# Reading the interface of a minibinder against RsfS

The starting design is a 68-residue minibinder with three helices, modelled against the bacterial ribosomal silencing factor RsfS.

Target sequence: MTDNVKKIIEILDKAVVFDTKVYDMTSLTPFYDFSIIASVKNSRQGNAAVDYLRKDAPLNGFTIRSISGHSDSRWFLVDLNDIVVHIFVGDERDRYNLDGLYSHNFR

Starting binder: DEAEERAFSDRYARELEGKSPEQLRLFLETERRRPYYLRFLRFLRRVFVRRGAPPELIAVVEEAIAEQ

In silico complex, binder last:
């Protein structure tokens, strides 16, 4: 886990997130290096986690390319160029199953 | 190093070829929100065609391209 990934995890730890996983994407795609996927219990906690990233990621030297999600969304995405952060509410995480897709299982 | 990036993409395509059309659409939704989505879709389509992916999955990608 790189220093940059650790910094993002530390920001997320300020929020009420759980089940945070980090996936190395460099063997899967040329478009970015890491996916960080975390769970929240509701949209309010999801928005709070996004707000921590919006405030603290730039302070730690990250550029936020985009943020996706609304106040009532069950899925949020924060694009930090080389790192993409996904925040899912409840069972939405299982529905998308990025954890299964991004797992190291290439034989 | 471009060849190696393409080989990495083949591993990704292999995982994606195991999805149902509906699961693939959900995955594409996660990519749609990032910049360069159309470039990613065209890349994926080329990889799917090269690998002989199921026609229904190629159709999902082609539909997504057409919607851009």
């Amino acid at each position: 886990m790189t220093d940059n990934v650790k910094k993002i995890i530390e920001i997320l730890d300020k929020a009420v997130v759980f089940d945070t996983k980090v996936y190395d994407m460099t063997s899967l795609t040329p478009f970015y290096d890491f996916s960080i996927i975390a769970s929240v219990k509701n949209s309010r906690q999801g928005n709070a986690a996004v707000d921590y990233l919006r405030k603290d990621a730039p302070l730690n030297g990250f550029t936020i390319r985009s943020i996706s999600g609304h106040s009532d969304s069950r899925w949020f995405l924060v694009d930090l160029n080389d790192i993409v952060v996904h925040i899912f509410v409840g069972d939405e995480r299982d529905r998308y199953n990025l954890d299964g897709l991004y797992s190291h299982n290439f034989r | 190093d471009e060849a190696e990036e393409r080989a990495f993409s083949d591993r990704y395509a292999r995982e994606l070829e195991g999805k149902s059309p509906e699961q693939l659409r959900l995955f594409l939704e996660t990519e749609r929100r990032r910049p360069y989505y159309l470039r990613f879709l065209r890349f994926l389509r080329r990889v799917f065609v090269r690998r002989g992916a199921p026609p229904e999955l190629i159709a999902v990608v082609e539909e997504a391209i057409a919607e851009q």

On the binder's first helix, Y12, E15 and L16 gather around target L101. On the second, L26, E29 and T30 cover a patch that includes target W75 and Y96. The following loop places R34 in a salt bridge with target D79, and the third helix rests R39 and F40 on target F31.

All structures and binding outcomes here are computed predictions, not measurements. Each variant is compared with its parent, the best design up to that point. Residues belong to the binder unless marked as the target's.

## 1. S9→W and R34→L

Built from the starting design, this variant is predicted to be the weaker binder. In the parent, loop residue S9 has no steady contact, while R34 touches target Y32 and V84 and pairs with target D79. Leucine cannot pair with a carboxylate, and tryptophan adds considerable bulk. Either could matter, but the variant has no reliable pose to inspect.

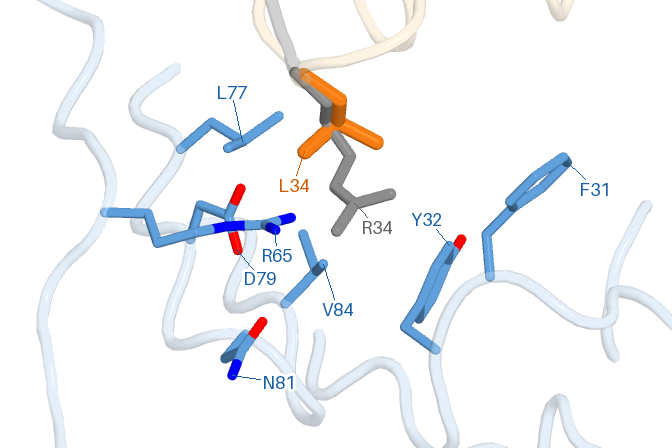
R34→L near target Y32, R65, D79 and V84, with the old side chain gray, the new one orange and target residues blue. Dashes in these pictures mark polar contacts in a single prediction; the text goes by what most predictions agree on, which may be fewer bonds.

## 2. R11→D and Y36→W

The predicted outcome is a gain of affinity. R11, in the first helix, only grazes the target, whereas D11 lies against target F106 and R107, plausibly helped by the arginine's opposite charge. In the loop, Y36 hardly reaches target R65, but the broader W36 ring meets target F31 and Y32.

S9 also gains a backbone hydrogen bond to target L28, while R34 loses its salt bridge. The credit cannot be divided, and both replacements are carried forward.

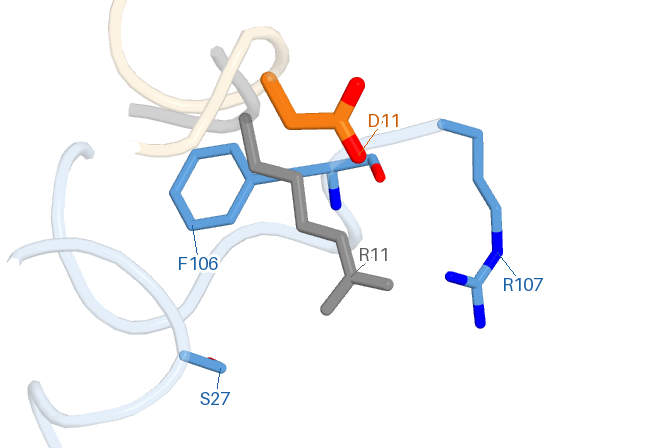
R11→D with target S27, F106 and R107.

## 3. S9→T and R39→L

In the prediction, this looks like a worse binder than the parent. S9 sits against target L28 and bonds to its backbone, but T9 only brushes it. Threonine's branched side chain may disturb that close approach. In the third helix, L39 keeps the contact with target F31, although losing the charge could also contribute.

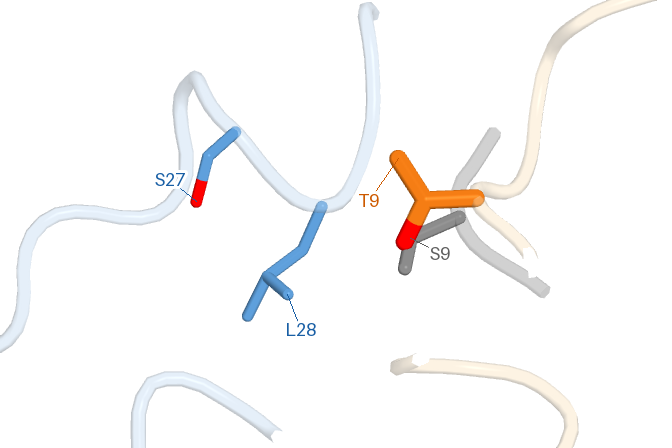
S9→T beside target S27 and L28.

## 4. E15→N

This replacement is expected to leave affinity about unchanged. The shorter, neutral asparagine gives up glutamate's hydrogen bond and packing with target H104 but still meets target F106, and F8 gains contact with target T29. The bond to the histidine seems dispensable, or its loss is offset. The parent stays.

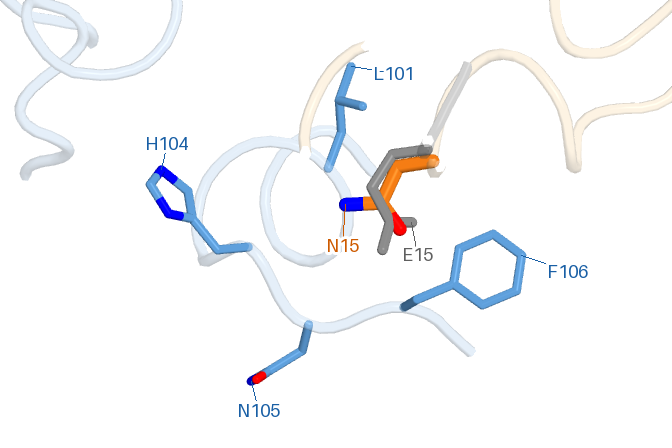
E15→N with target L101, H104 and F106.

## 5. A7→K and F27→Y

In brief, the prediction is far worse. The parent's loop residue A7 touches target P30, and F27, in the second helix, nestles against target L98 and L101. The variant cannot be placed with confidence. A hydroxyl among leucines may be costly, as may a long, charged lysine beside the proline.

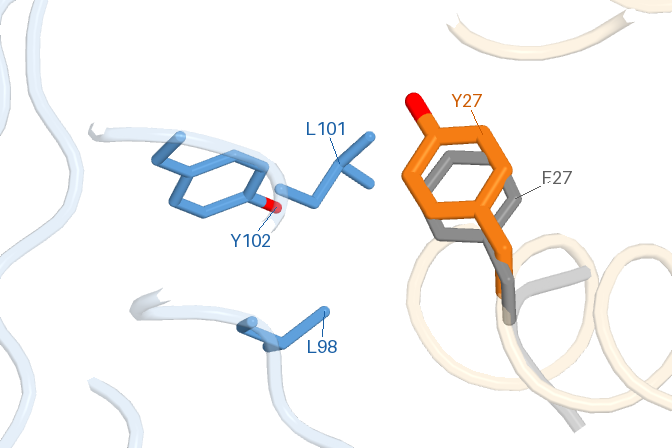
F27→Y with target L98, L101 and Y102.

## 6. R33→E

This variant is predicted to be a much stronger binder than its parent. Loop residue R33 makes a backbone hydrogen bond with target R65, whereas E33 bonds to target S68. Reversing the charge may relieve repulsion near the target's arginine.

The neighbours adjust too: E29 gains a hydrogen bond to target Y96, and R34 moves from target Y32 and V84 onto target L77 and D79. This variant becomes the parent.

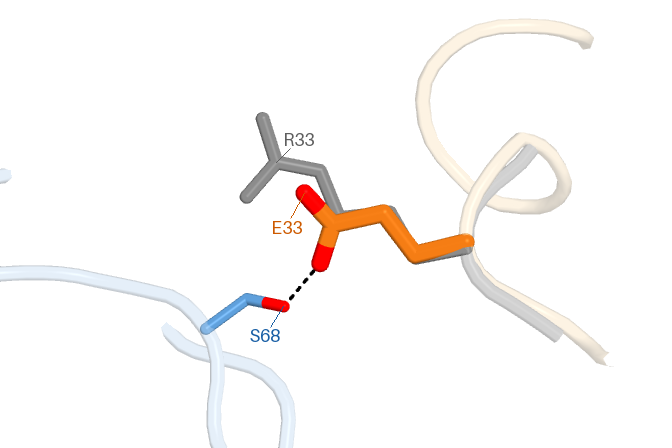
R33→E beside target S68.

## 7. F40→H and F43→M

For this pair, the computed outcome is a loss of affinity. Both third-helix positions touch target F31 before and after, so the contacts alone do not explain it. Polar histidine and flexible methionine may simply suit that ring less well than two phenylalanines.

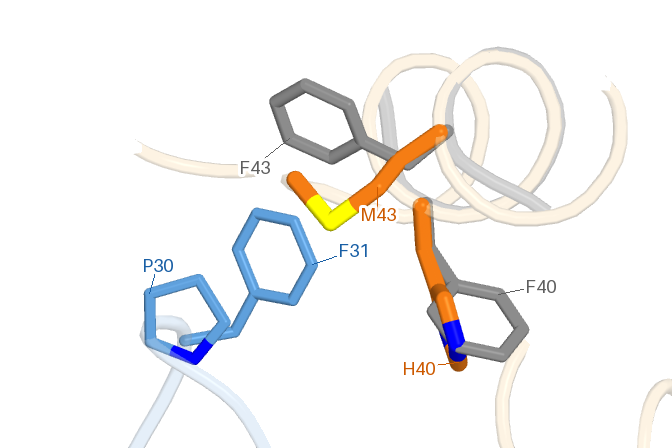
F40→H and F43→M with target P30 and F31.

## 8. A3→G and E31→R

As modelled, this looks like a far worse binder, with no dependable pose. A3, in the opening loop, has no steady contact, and E31, in the second helix, only skims target Y32 and Y102. Such light contacts do not account for the loss. Added flexibility or the reversed charge might.

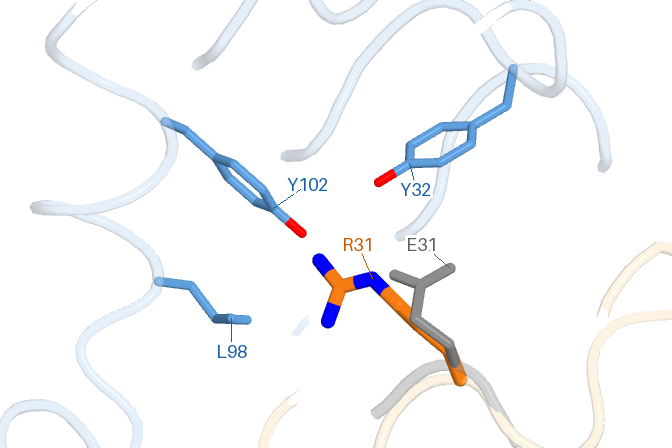
E31→R laid onto the parent's pose, near target Y32, L98 and Y102.

## 9. T30→M

The prediction flags a loss of affinity. T30 fits among target W75, Y96 and L98, while M30 keeps only the tryptophan and leucine. E29 also loses its packing with target W75 and its bond to target Y96, and F8 replaces F40 against target F31. The longer side chain probably unsettles the second helix's close fit.

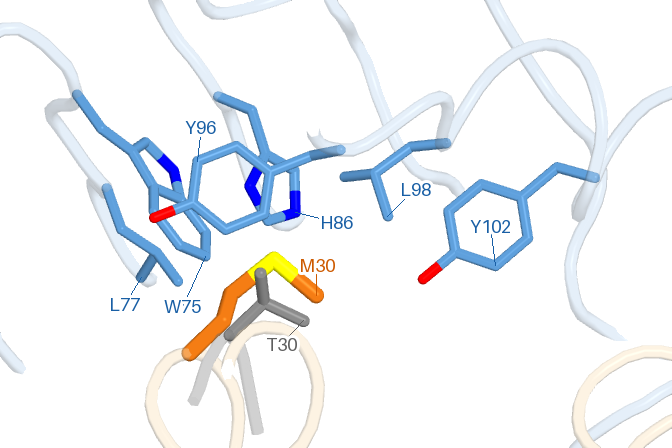
T30→M among target W75, Y96 and L98.

## 10. Y12→I and L16→K

The short verdict on predicted binding is much worse. In the parent, Y12 spans target L28, T29, L101 and Y102, and L16 adds cover over target L101. No trustworthy pose emerges for the variant. Removing the ring and bringing a charge to this largely hydrophobic patch are both plausible causes.

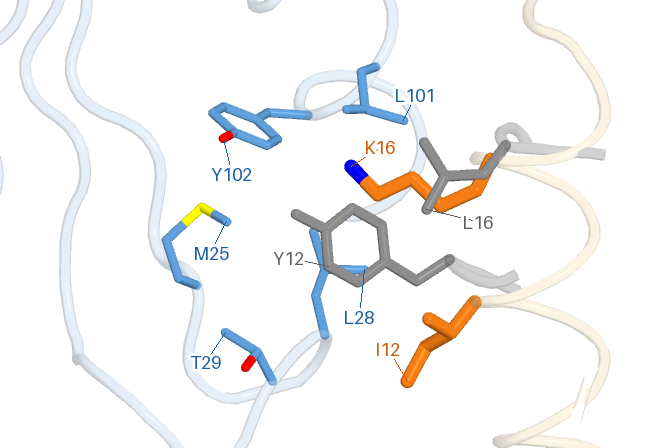
Y12→I and L16→K laid onto the parent's pose, with target L28, T29, L101 and Y102.

## 11. E29→Q and R34→A

Against its parent, this variant is computed to be by far the weaker binder. Q29 keeps the hydrogen bond to target Y96 but leaves target W75. Alanine forfeits R34's packing on target L77 and D79, along with the salt bridge that has returned in this parent. E33 also loses its bond to target S68, suggesting that R34 helps position the loop, though neither replacement is tested alone.

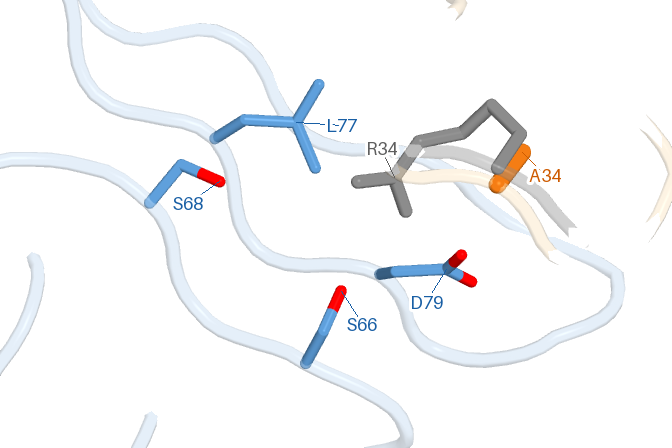
R34→A with target S66, S68, L77 and D79.

## 12. E4→H and V47→A

Here the predicted outcome is a gain of affinity. E4, in the opening loop, scarcely reaches target P30, and H4 has no steady contact. Neither does position 47 in the third helix, before or after.

Elsewhere, F8 takes over from F40 at target F31, Y12 leaves target L101, and E29 leaves target W75. These shifts offer no clear explanation, so the benefit may be indirect. Both replacements are carried forward.

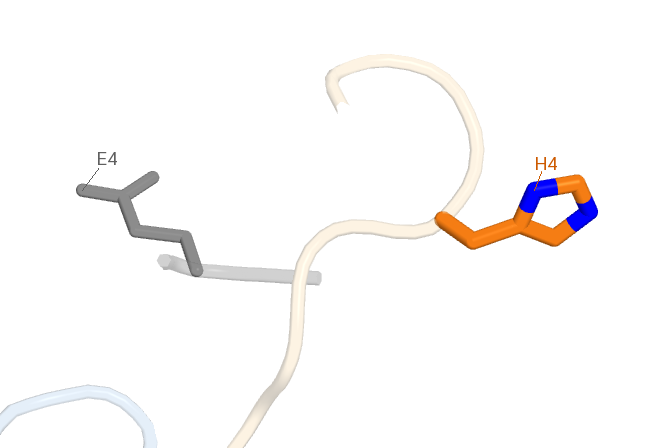
E4→H, with the old binder laid onto the new pose and no target residue near enough to draw.

## 13. D11→P and Y12→Q

This looks like a far worse binder in the prediction, and its placement is uncertain. In the parent, D11 now only grazes target L28, while Y12 lies against target L28 and Y102 and hydrogen-bonds to the latter. Proline may distort the first helix, and glutamine lacks tyrosine's flat packing surface.

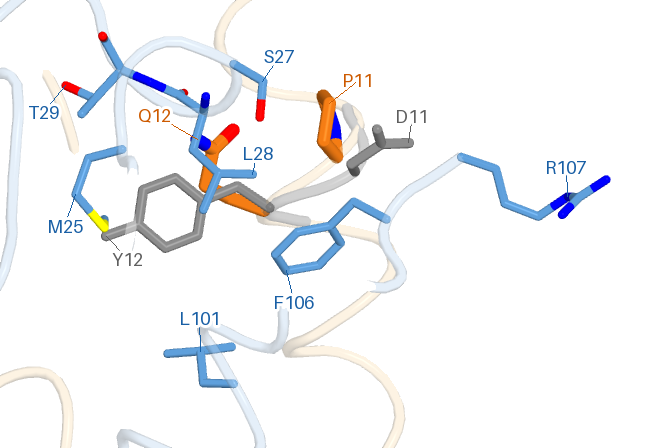
D11→P and Y12→Q laid onto the parent's pose, near target L28, T29, L101 and F106.

## 14. E15→Q and F27→L

The prediction flags a large loss of affinity. Position 15 touches the target only lightly either way. L27 keeps target L101 but no longer reaches target L98. Y12 loses its hydrogen bond and F8 leaves target T29 and F31, although Y12 and F40 regain earlier contacts. Since E15→N is tolerated in an earlier parent, the missing ring at 27 is the likelier cause.

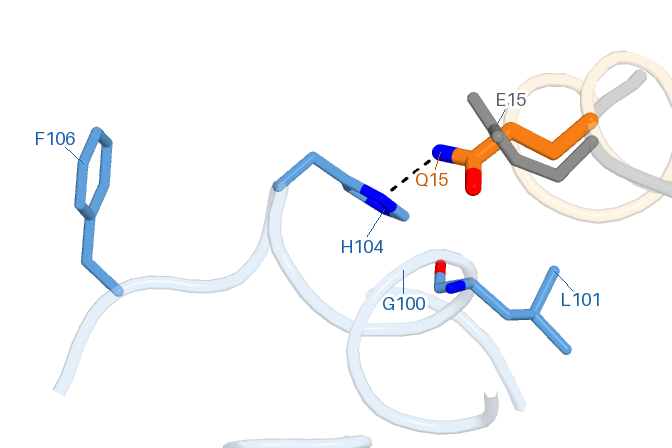
E15→Q with target G100, L101 and H104.

## 15. E15→V and E33→S

Summed up, the expected binding is far worse. In the parent, E15 just skims target L101, while E33 bonds to target S68. The variant yields no reliable pose. Serine lacks glutamate's reach and charge, and valine is a poorer helix former than glutamate, so either replacement could be responsible.

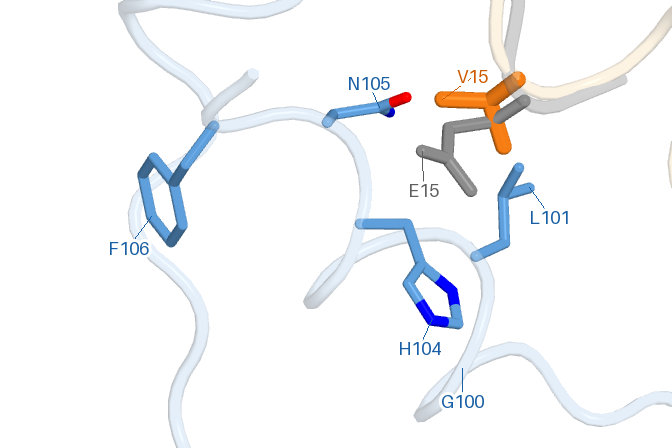
E15→V with target L101, H104 and F106.

## 16. Y12→F and L16→F

This variant is predicted to be a much weaker binder than its parent. F12 keeps target L28 but loses both the hydrogen bond and the packing with target Y102. F16 still meets target L101. F27 shifts from target L98 toward target Y102, while R6 and F8 leave target P30 and F31, respectively. The missing hydroxyl, the added bulk or both may drive this rearrangement.

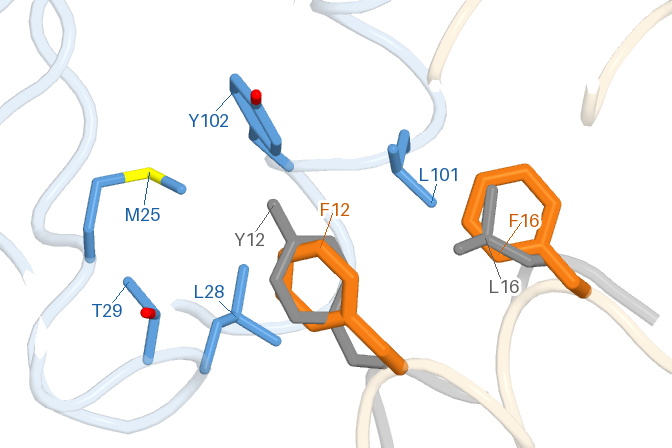
Y12→F and L16→F with target L28, L101 and Y102.

## What RsfS wants from a binder

The best design is variant 12, which carries E4→H, R11→D, R33→E, Y36→W and V47→A. It has a confidently modelled interface and is predicted to bind far better than the start.

Final binder: DEAHERAFSDDYARELEGKSPEQLRLFLETERERPWYLRFLRFLRRAFVRRGAPPELIAVVEEAIAEQ

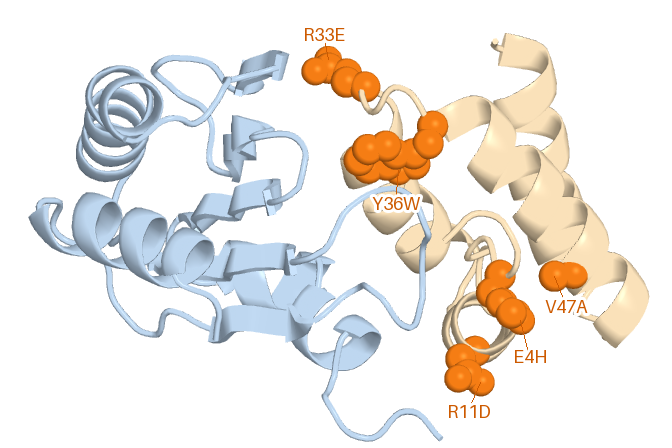
The final complex, with the target pale blue, the binder pale orange and side chains that differ from the start as orange spheres.

The predictions favor hydrophobic cover over target L28, L98, L101 and Y102, supplied by a hydrogen-bonding tyrosine at 12, leucine at 16 and phenylalanine at 27. Near target W75 and Y96, they prefer compact threonine to methionine at 30. Around target F31, the best design places the rings of F8 and W36 alongside R39, while small S9 pairs with the target's backbone and R6 forms a salt bridge with target D33.

In the loop after the second helix, the predictions favor glutamate at 33, the only gain traced to a single replacement, next to an arginine at 34 that can reach target D79.

They disfavor shortening that arginine, adding polarity to the hydrophobic patch, giving up the rings at 12 or 27, and enlarging position 9. These last lessons come from paired replacements, so each remains an inference.